# A nanobody against the helical surface of Clostridiaceae FUR

The nanobody covered a mostly helical surface of the ferric uptake regulation protein (FUR) from Clostridiaceae, where an exposed tryptophan and leucine lay among charged and polar side chains, flanked by loops. All structures and binding effects here were predicted by computation, and none was measured.

Target sequence: MNIQLLLRQNGLKITKPRETILAILREADHGMDAEWIREQAVLRGIYINLSTVYRTLDLLEELNILEKFDLGDHRYNYVLKKDHHRHTLTCEICHKSVDMDCPMTKIEELINRETGFSIKEHHLELKGVCRECAQKKERNASSQKKGA

Starting nanobody: EVQLVESGGGLVEAGGSLRLSCVASGLTSEIYSMAWFRQVPGQEREFVSHINWPGGTTYYADSVKGRFTISRDNAKNAMYLQMNELKPDDTAVYYCAAPGATRSGGYYRPGDTFWGQGTQVTVSS

Predicted structure:
């Protein structure tokens, strides 16, 4: 990941705090909170006060560069979105398709927290019924019961 | 706890070289990164170099880029600082540091930074 290119593509000025925070997150093998990120910056000789870390993390999350989540300790943890790939859901009845963002970033963080495993790849195959077909199935079943 | 012990300091003439070592012991599986700082008496500690355990990414202060090289040996839980082209301005006590962290549930939390005792480097004119 090229941090300067990422910042420019999102219309952001290249600043030391932004570069440093992104570098720390890029090198992380799991999510980090704001205080840990600041400590890592200090240990690289770069002072960033905590309010600046929070503002930068909030900005990057708003731009969908980061994900923010609480894994049960009432502190927000941050992770770079690793993948912008999408998954296709196809209705088993009408075969209409809908794309969705990959949900696995949060799931992989939970698995890492619980087991210590760093997930390297995943395969996700989803099958289901779209809203329209589910509603038609309910109406048809209701009509059959009344007709019977 | 993590304990850090530096070695390799000494007296060297300007233009010479030294190799510093920092060996970590104790709960070393919790070390995420390590750094070198240096301090001249009466001044604040100054960042010198940093290395991450994941990925092995390195960082240097501008004053030492091209002259100093940080490295690590995972098997020995050791970090090294190769110092070449030494200048009198490099004279200082060199400290290794590691961030304090308690890994619980697969993530890191802030903790106290661990520091070594320091090793003196003196560069004569």
């Amino acid at each position: 990941m090229n941090i300067q290119l990422l910042l420019r593509q999102n219309g952001l000025k290249i600043t030391k705090p932004r570069e440093t925070i992104l570098a720390i997150l890029r090198e992380a093998d799991h999510g980090m909170d704001a205080e840990w990120i600041r400590e890592q910056a200090v240990l690289r000789g770069i002072y960033i006060n905590l309010s600046t870390v929070y503002r930068t993390l909030d900005l990057l999350e708003e731009l969908n560069i980061l994900e923010k989540f609480d894994l049960g300790d009432h502190r927000y943890n941050y992770v770079l979105k690793k993948d912008h790939h999408r998954h296709t859901l196809t209705c088993e009845i009408c075969h209409k398709s809908v794309d969705m963002d990959c949900p696995m970033t949060k799931i992989e963080e939970l698995i890492n927290r619980e087991t210590g495993f760093s997930i390297k790849e995943h395969h996700l195959e989803l099958k289901g019924v779209c809203r329209e077909c589910a509603q038609k199935k309910e109406r048809n079943a209701s009509s059959q019961k009344k007709g019977a | 706890e993590v304990q850090l012990v530096e070695s390799g300091g000494g007296l060297v003439e300007a233009g010479g070289s030294l190799r510093l070592s920092c060996v970590a012991s104790g709960l070393t599986s919790e070390i995420y990164s390590m750094a070198w700082f240096r301090q001249v008496p009466g001044q604040e500690r100054e960042f010198v170099s940093h290395i991450n355990w994941p990925g092995g990414t390195t960082y240097y202060a501008d004053s030492v880029k091209g002259r100093f090289t940080i490295s690590r040996d995972n098997a020995k839980n050791a970090m090294y600082l190769q110092m070449n082209e030494l200048k009198p301005d490099d004279t200082a006590v060199y400290y290794c540091a590691a961030p304090g962290a308690t890994r619980s549930g697969g993530y890191y939390r802030p903790g106290d930074t661990f520091w070594g005792q320091g090793t003196q480097v003196t560069v004569s004119s």

Numbering runs sequentially along each chain and follows no antibody scheme. Each variant was compared with the reference, meaning the best design up to that point.

## CDR3 along the acidic helix face and nearby loops

The first substitution was Pro110 to Met in the binder's CDR3, where proline had rested against target Glu35. Computed against the starting design, it was positive for binding and became the reference. Methionine kept that contact and reached target Trp36 and Glu39, although binder Tyr107 left target Arg113. The longer, flexible side chain probably covered more of the helix.

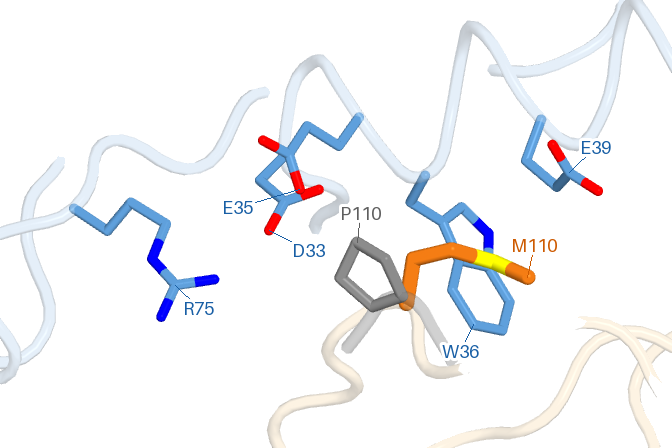
Pro110 to Met, with the old side chain gray, the new one orange and target residues, including Glu35, Trp36 and Glu39, blue. Dashes in these pictures mark polar contacts in a single prediction; a bond that most other predictions lack is treated as absent in the text.

Binder Thr113, which hydrogen-bonded to target Glu39, was changed to Asn. Introducing this substitution sharply lowered predicted affinity, and it was dropped. No reliable bound structure emerged; perhaps the amide could not reproduce the geometry of threonine's hydroxyl.

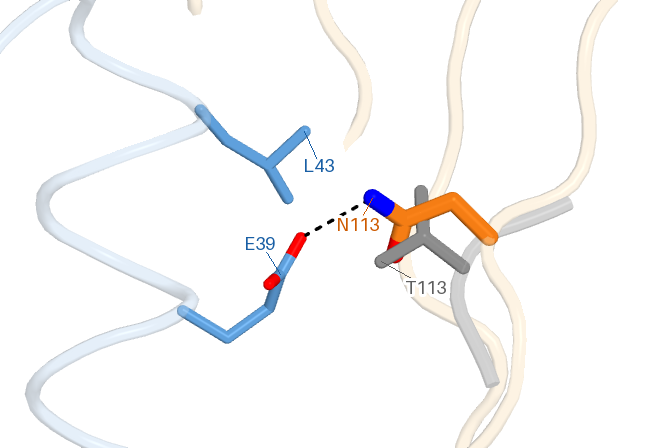
Thr113 to Asn beside target Glu39 and Leu43.

Tyr107 to Arg and Tyr108 to Phe came together. The first binder tyrosine had touched target Leu71 and Asn77, the second His30 and Trp36. This variant was expected to bind far less tightly than the reference, and it could not be placed with confidence. Losing either the ring at 107 or the hydroxyl at 108 might have been responsible.

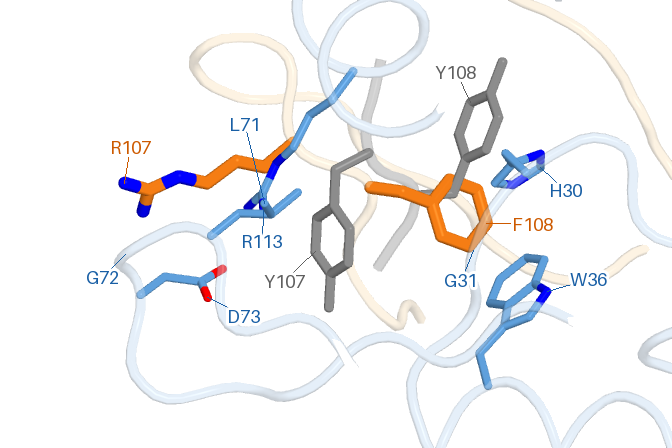
Tyr107 to Arg and Tyr108 to Phe near target His30, Trp36, Leu71 and Asp73.

## The three CDRs around target Gln40, Leu43 and Glu27

The binder was next altered by Ser33 to Asn in CDR1 and Gly105 to Gln in CDR3. Serine had hydrogen-bonded to target Gln40, while glycine grazed target Asn112 and Arg113. The modelled grip loosened greatly, leaving no dependable pose. Both substitutions added bulk, so crowding at either site was plausible.

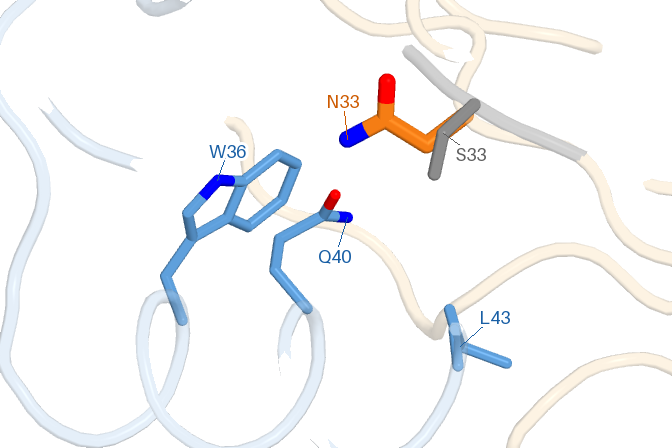
Ser33 to Asn, overlaid on the reference pose, near target Trp36, Gln40 and Leu43.

Asn52 to Asp in CDR2 was paired with Thr113 to Asn, changing the binder's hydrogen-bond partners for target Glu27 and Glu39, respectively. The pair made predicted binding much weaker, with the arrangement unresolved. Since Asn113 alone had done similar damage, this said little about Asp52.

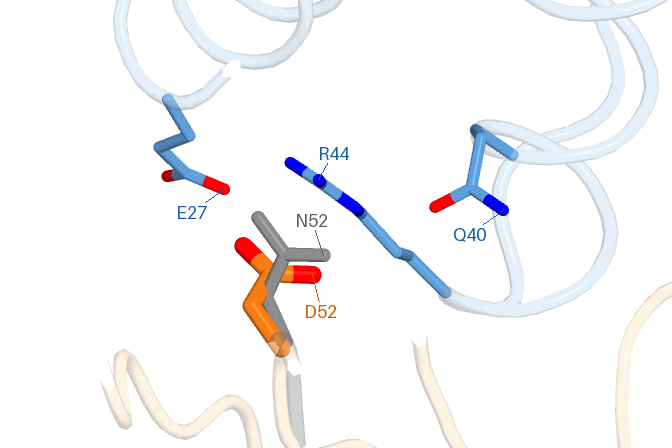
Asn52 to Asp, overlaid on the reference pose, near target Glu27, Gln40 and Arg44.

Pro99 to Glu and Met110 to Tyr changed two CDR3 residues, the proline lying on target Leu43 and the methionine across Glu35, Trp36 and Glu39. The computed effect was strongly negative for binding, and no trustworthy complex resulted. A carboxylate beside leucine could have been costly, as could a rigid ring replacing methionine.

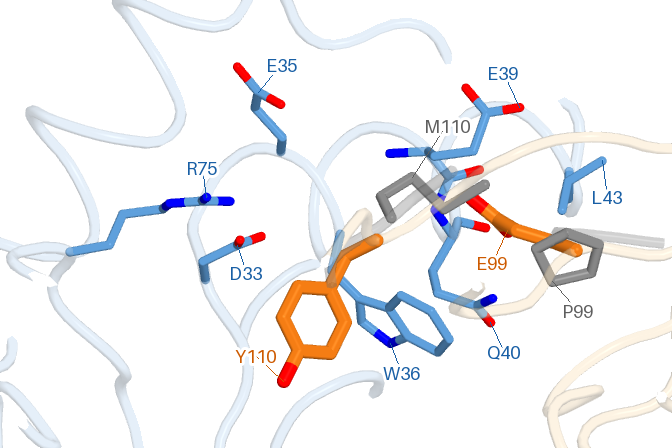
Pro99 to Glu and Met110 to Tyr, overlaid on the reference pose, near target Glu35, Trp36, Glu39 and Leu43.

Another variant combined Asn52 to Met with Tyr107 to Ile. The binder's asparagine had bonded to target Glu27, and its tyrosine had leaned on target Leu71 and Asn77. Introducing both cut predicted affinity steeply and left the binding mode uncertain. Loss of the polar amide, the aromatic ring or both may have explained it.

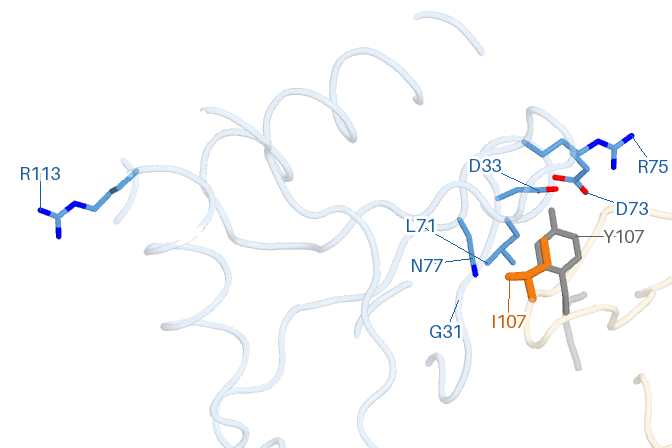
Tyr107 to Ile among target Leu71, Asp73, Arg75 and Asn77.

Tyr59 to Arg replaced a CDR2 residue that hydrogen-bonded to target Glu27 and Arg44 and also lay against that arginine. The variant was predicted to bind much less tightly than the reference. No convincing pose was available, but the substitution probably removed a well-fitted ring and brought positive charge too near target Arg44.

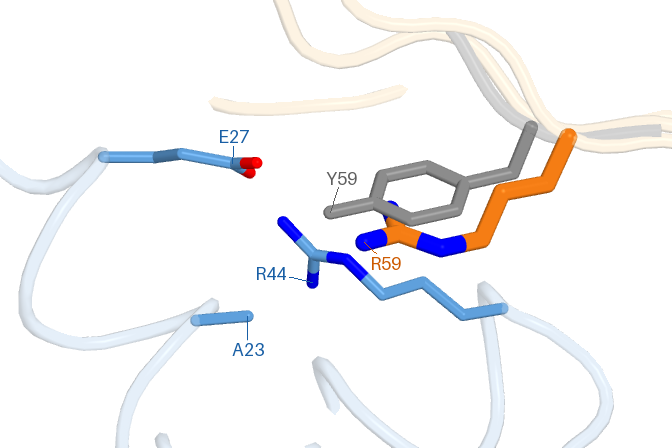
Tyr59 to Arg facing target Ala23, Glu27 and Arg44.

## Charged neighbours of CDR3 and CDR2

The reference, still carrying only Met110 as a change, was altered by Arg109 to Thr. This arginine had pressed against target Arg75 despite their like charges. The predicted grip stayed about the same, so the reference was retained. Threonine only brushed target Arg75, and relief from repulsion may have offset the lost packing.

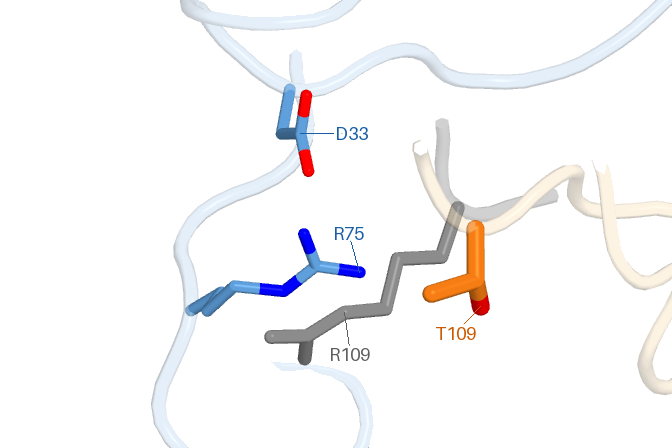
Arg109 to Thr near target Asp33 and Arg75.

Asn52 to Asp returned alongside Gly100 to Val. In the reference, the asparagine bonded to target Glu27 and the glycine skimmed target Trp36. These substitutions made computed binding far weaker. Asp52 formed a salt bridge with target Arg44 but sat close to the negative Glu27, and binder Tyr59 lost its hydrogen bonds to both. Val100 still scarcely reached the tryptophan. Disruption of the polar network seemed likely, though valine might also have strained CDR3.

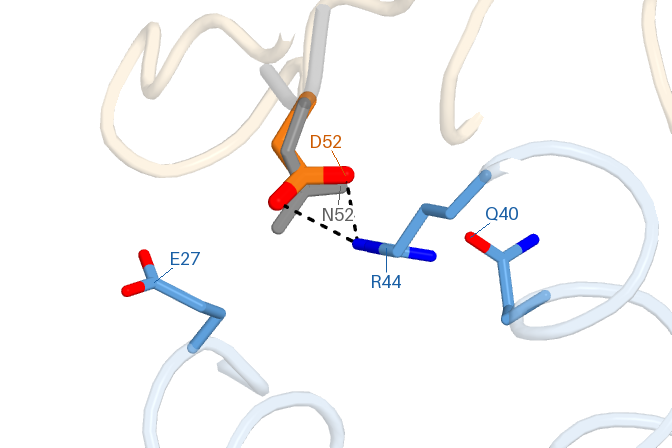
Asn52 to Asp with target Glu27, Gln40 and Arg44.

## The target's loops and the Leu43 patch

Thr57 to Val and Tyr107 to Phe each removed a binder hydroxyl. Threonine had contacted target Glu27, and tyrosine target Leu71 and Asn77. Computed against the reference, the pair was positive for binding, and both were carried forward. Val57 stayed against Glu27, while Phe107 settled on target Gly31, Phe69 and Asn77. The less polar ring may have found a better seat, but neither substitution was tested alone.

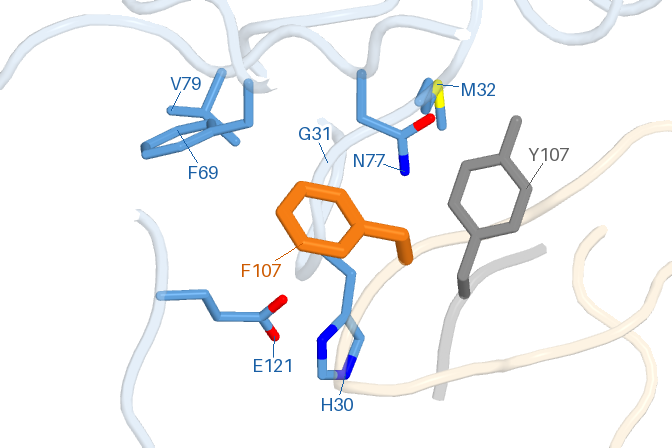
Tyr107 to Phe near target Gly31, Phe69 and Asn77.

Pro54 to Lys and Pro99 to Ile followed. The CDR2 proline had touched target Asp29, and the CDR3 proline target Trp36 and Leu43. Introducing them raised predicted affinity, giving a new reference. Lys54 only grazed target Asp29 and Ser118, while Ile99 lay against Leu43. Binder Tyr32 gained a hydrogen bond to target His30, and binder Phe107 traded target Asn77 for Asp73. The new side chains' own contacts did not explain the gain; removing prolines may have let the loops settle differently.

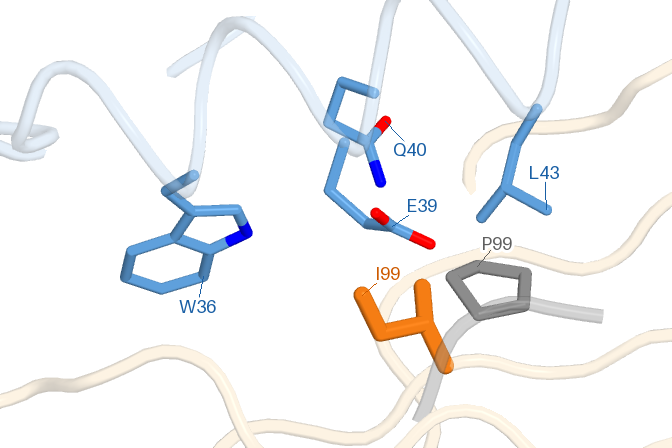
Pro99 to Ile beside target Trp36, Glu39, Gln40 and Leu43.

## CDR3 and CDR1 around target Trp36

Arg109 to His came with Thr113 to Ala. By now binder Arg109 formed a salt bridge with target Asp73, still near Arg75, while Thr113 only lightly touched target Glu39 and Leu43. The variant was expected to bind less tightly and was set aside. His109 merely brushed target Trp36, and Ala113 made no lasting contact. Binder Phe107 also lost target Asp73, and Met110 lost target Glu35. The salt bridge, absent when Thr109 was tolerated, may have mattered, but so may Thr113.

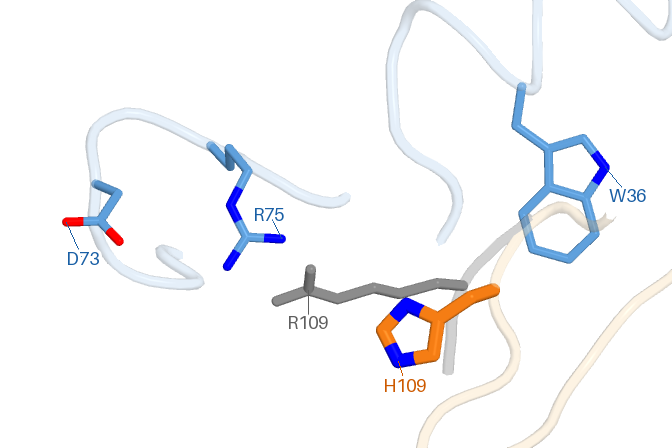
Arg109 to His near target Trp36, Asp73 and Arg75.

The binder was then altered by Tyr32 to Lys and Ala97 to Tyr. Tyr32 had bonded to target His30 and covered Met32, Trp36 and Gln40, whereas Ala97 hardly reached target Leu43. The modelled grip loosened, and the reference stood. Lys32 formed a salt bridge with target Asp29 and still touched His30 and Trp36; Tyr97 hydrogen-bonded to target Glu39 and met Leu43. However, the nanobody shifted. Despite other new contacts, its Asn52 and Val57 left target Glu27, and its His50 left target Arg44. Those losses probably outweighed the gains.

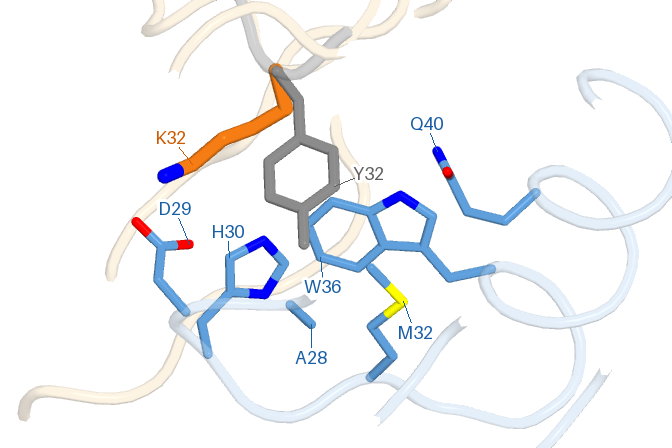
Tyr32 to Lys among target Asp29, His30, Met32, Trp36 and Gln40.

Met110 to Tyr was combined with Thr113 to Val. The binder's methionine had spanned target Glu35, Trp36 and Glu39, with threonine just reaching Glu39 and Leu43. The pair made predicted binding far weaker and was not kept. Tyr110 retained only the tryptophan contact, and Val113 remained marginal. The pose moved, costing binder Tyr32 its hydrogen bond and Tyr108 its packing with target His30. The ring may have fitted poorly, although the missing threonine hydroxyl could also have contributed.

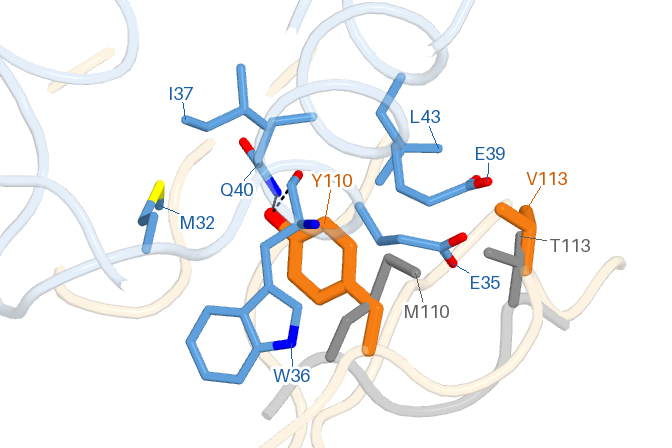
Met110 to Tyr and Thr113 to Val, with the reference overlaid on the new pose, near target Glu35, Trp36, Glu39 and Leu43.

## The whole interface

The best design carried Pro54 to Lys, Thr57 to Val, Pro99 to Ile, Tyr107 to Phe and Pro110 to Met. It was predicted to bind far better than the start, with a confidently modelled interface.

Final nanobody: EVQLVESGGGLVEAGGSLRLSCVASGLTSEIYSMAWFRQVPGQEREFVSHINWKGGVTYYADSVKGRFTISRDNAKNAMYLQMNELKPDDTAVYYCAAIGATRSGGFYRMGDTFWGQGTQVTVSS

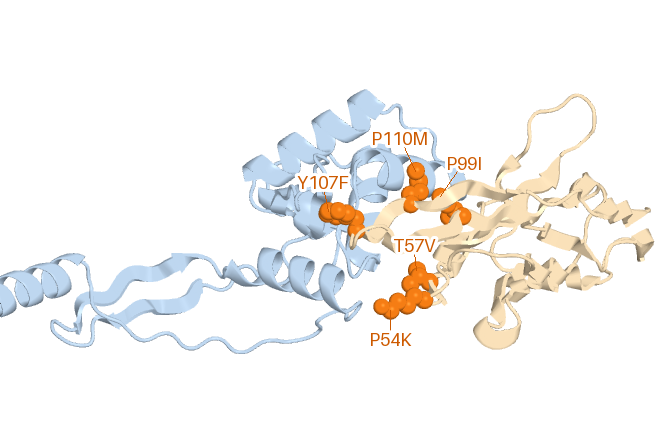
The final complex, with the target pale blue, the binder pale orange and side chains that differ from the start as orange spheres.

The predictions favored nonpolar coverage of the target's Trp36 and Leu43 helix: flexible methionine at binder position 110, Tyr32 and Tyr108 around the tryptophan, and Phe37, Phe47, His50 and Ile99 around the leucine. They also favored neutral hydrogen-bonding groups, with binder Asn52 and Tyr59 serving the target's Glu27 and Arg44 patch and Ser33 meeting target Gln40. Binder Phe107 suited the target's loops, though its benefit, like those of Lys54, Val57 and Ile99, was seen only in a pair.

The clearest binder substitutions to avoid were arginine at 59 and asparagine at 113, and every variant lacking Thr113 fared worse. Paired substitutions argued more tentatively against acids at 52 or 99, tyrosine at 110 and nonaromatic residues at 107. New salt bridges brought no net predicted gain when the existing hydrogen bonds to target Glu27 were disturbed.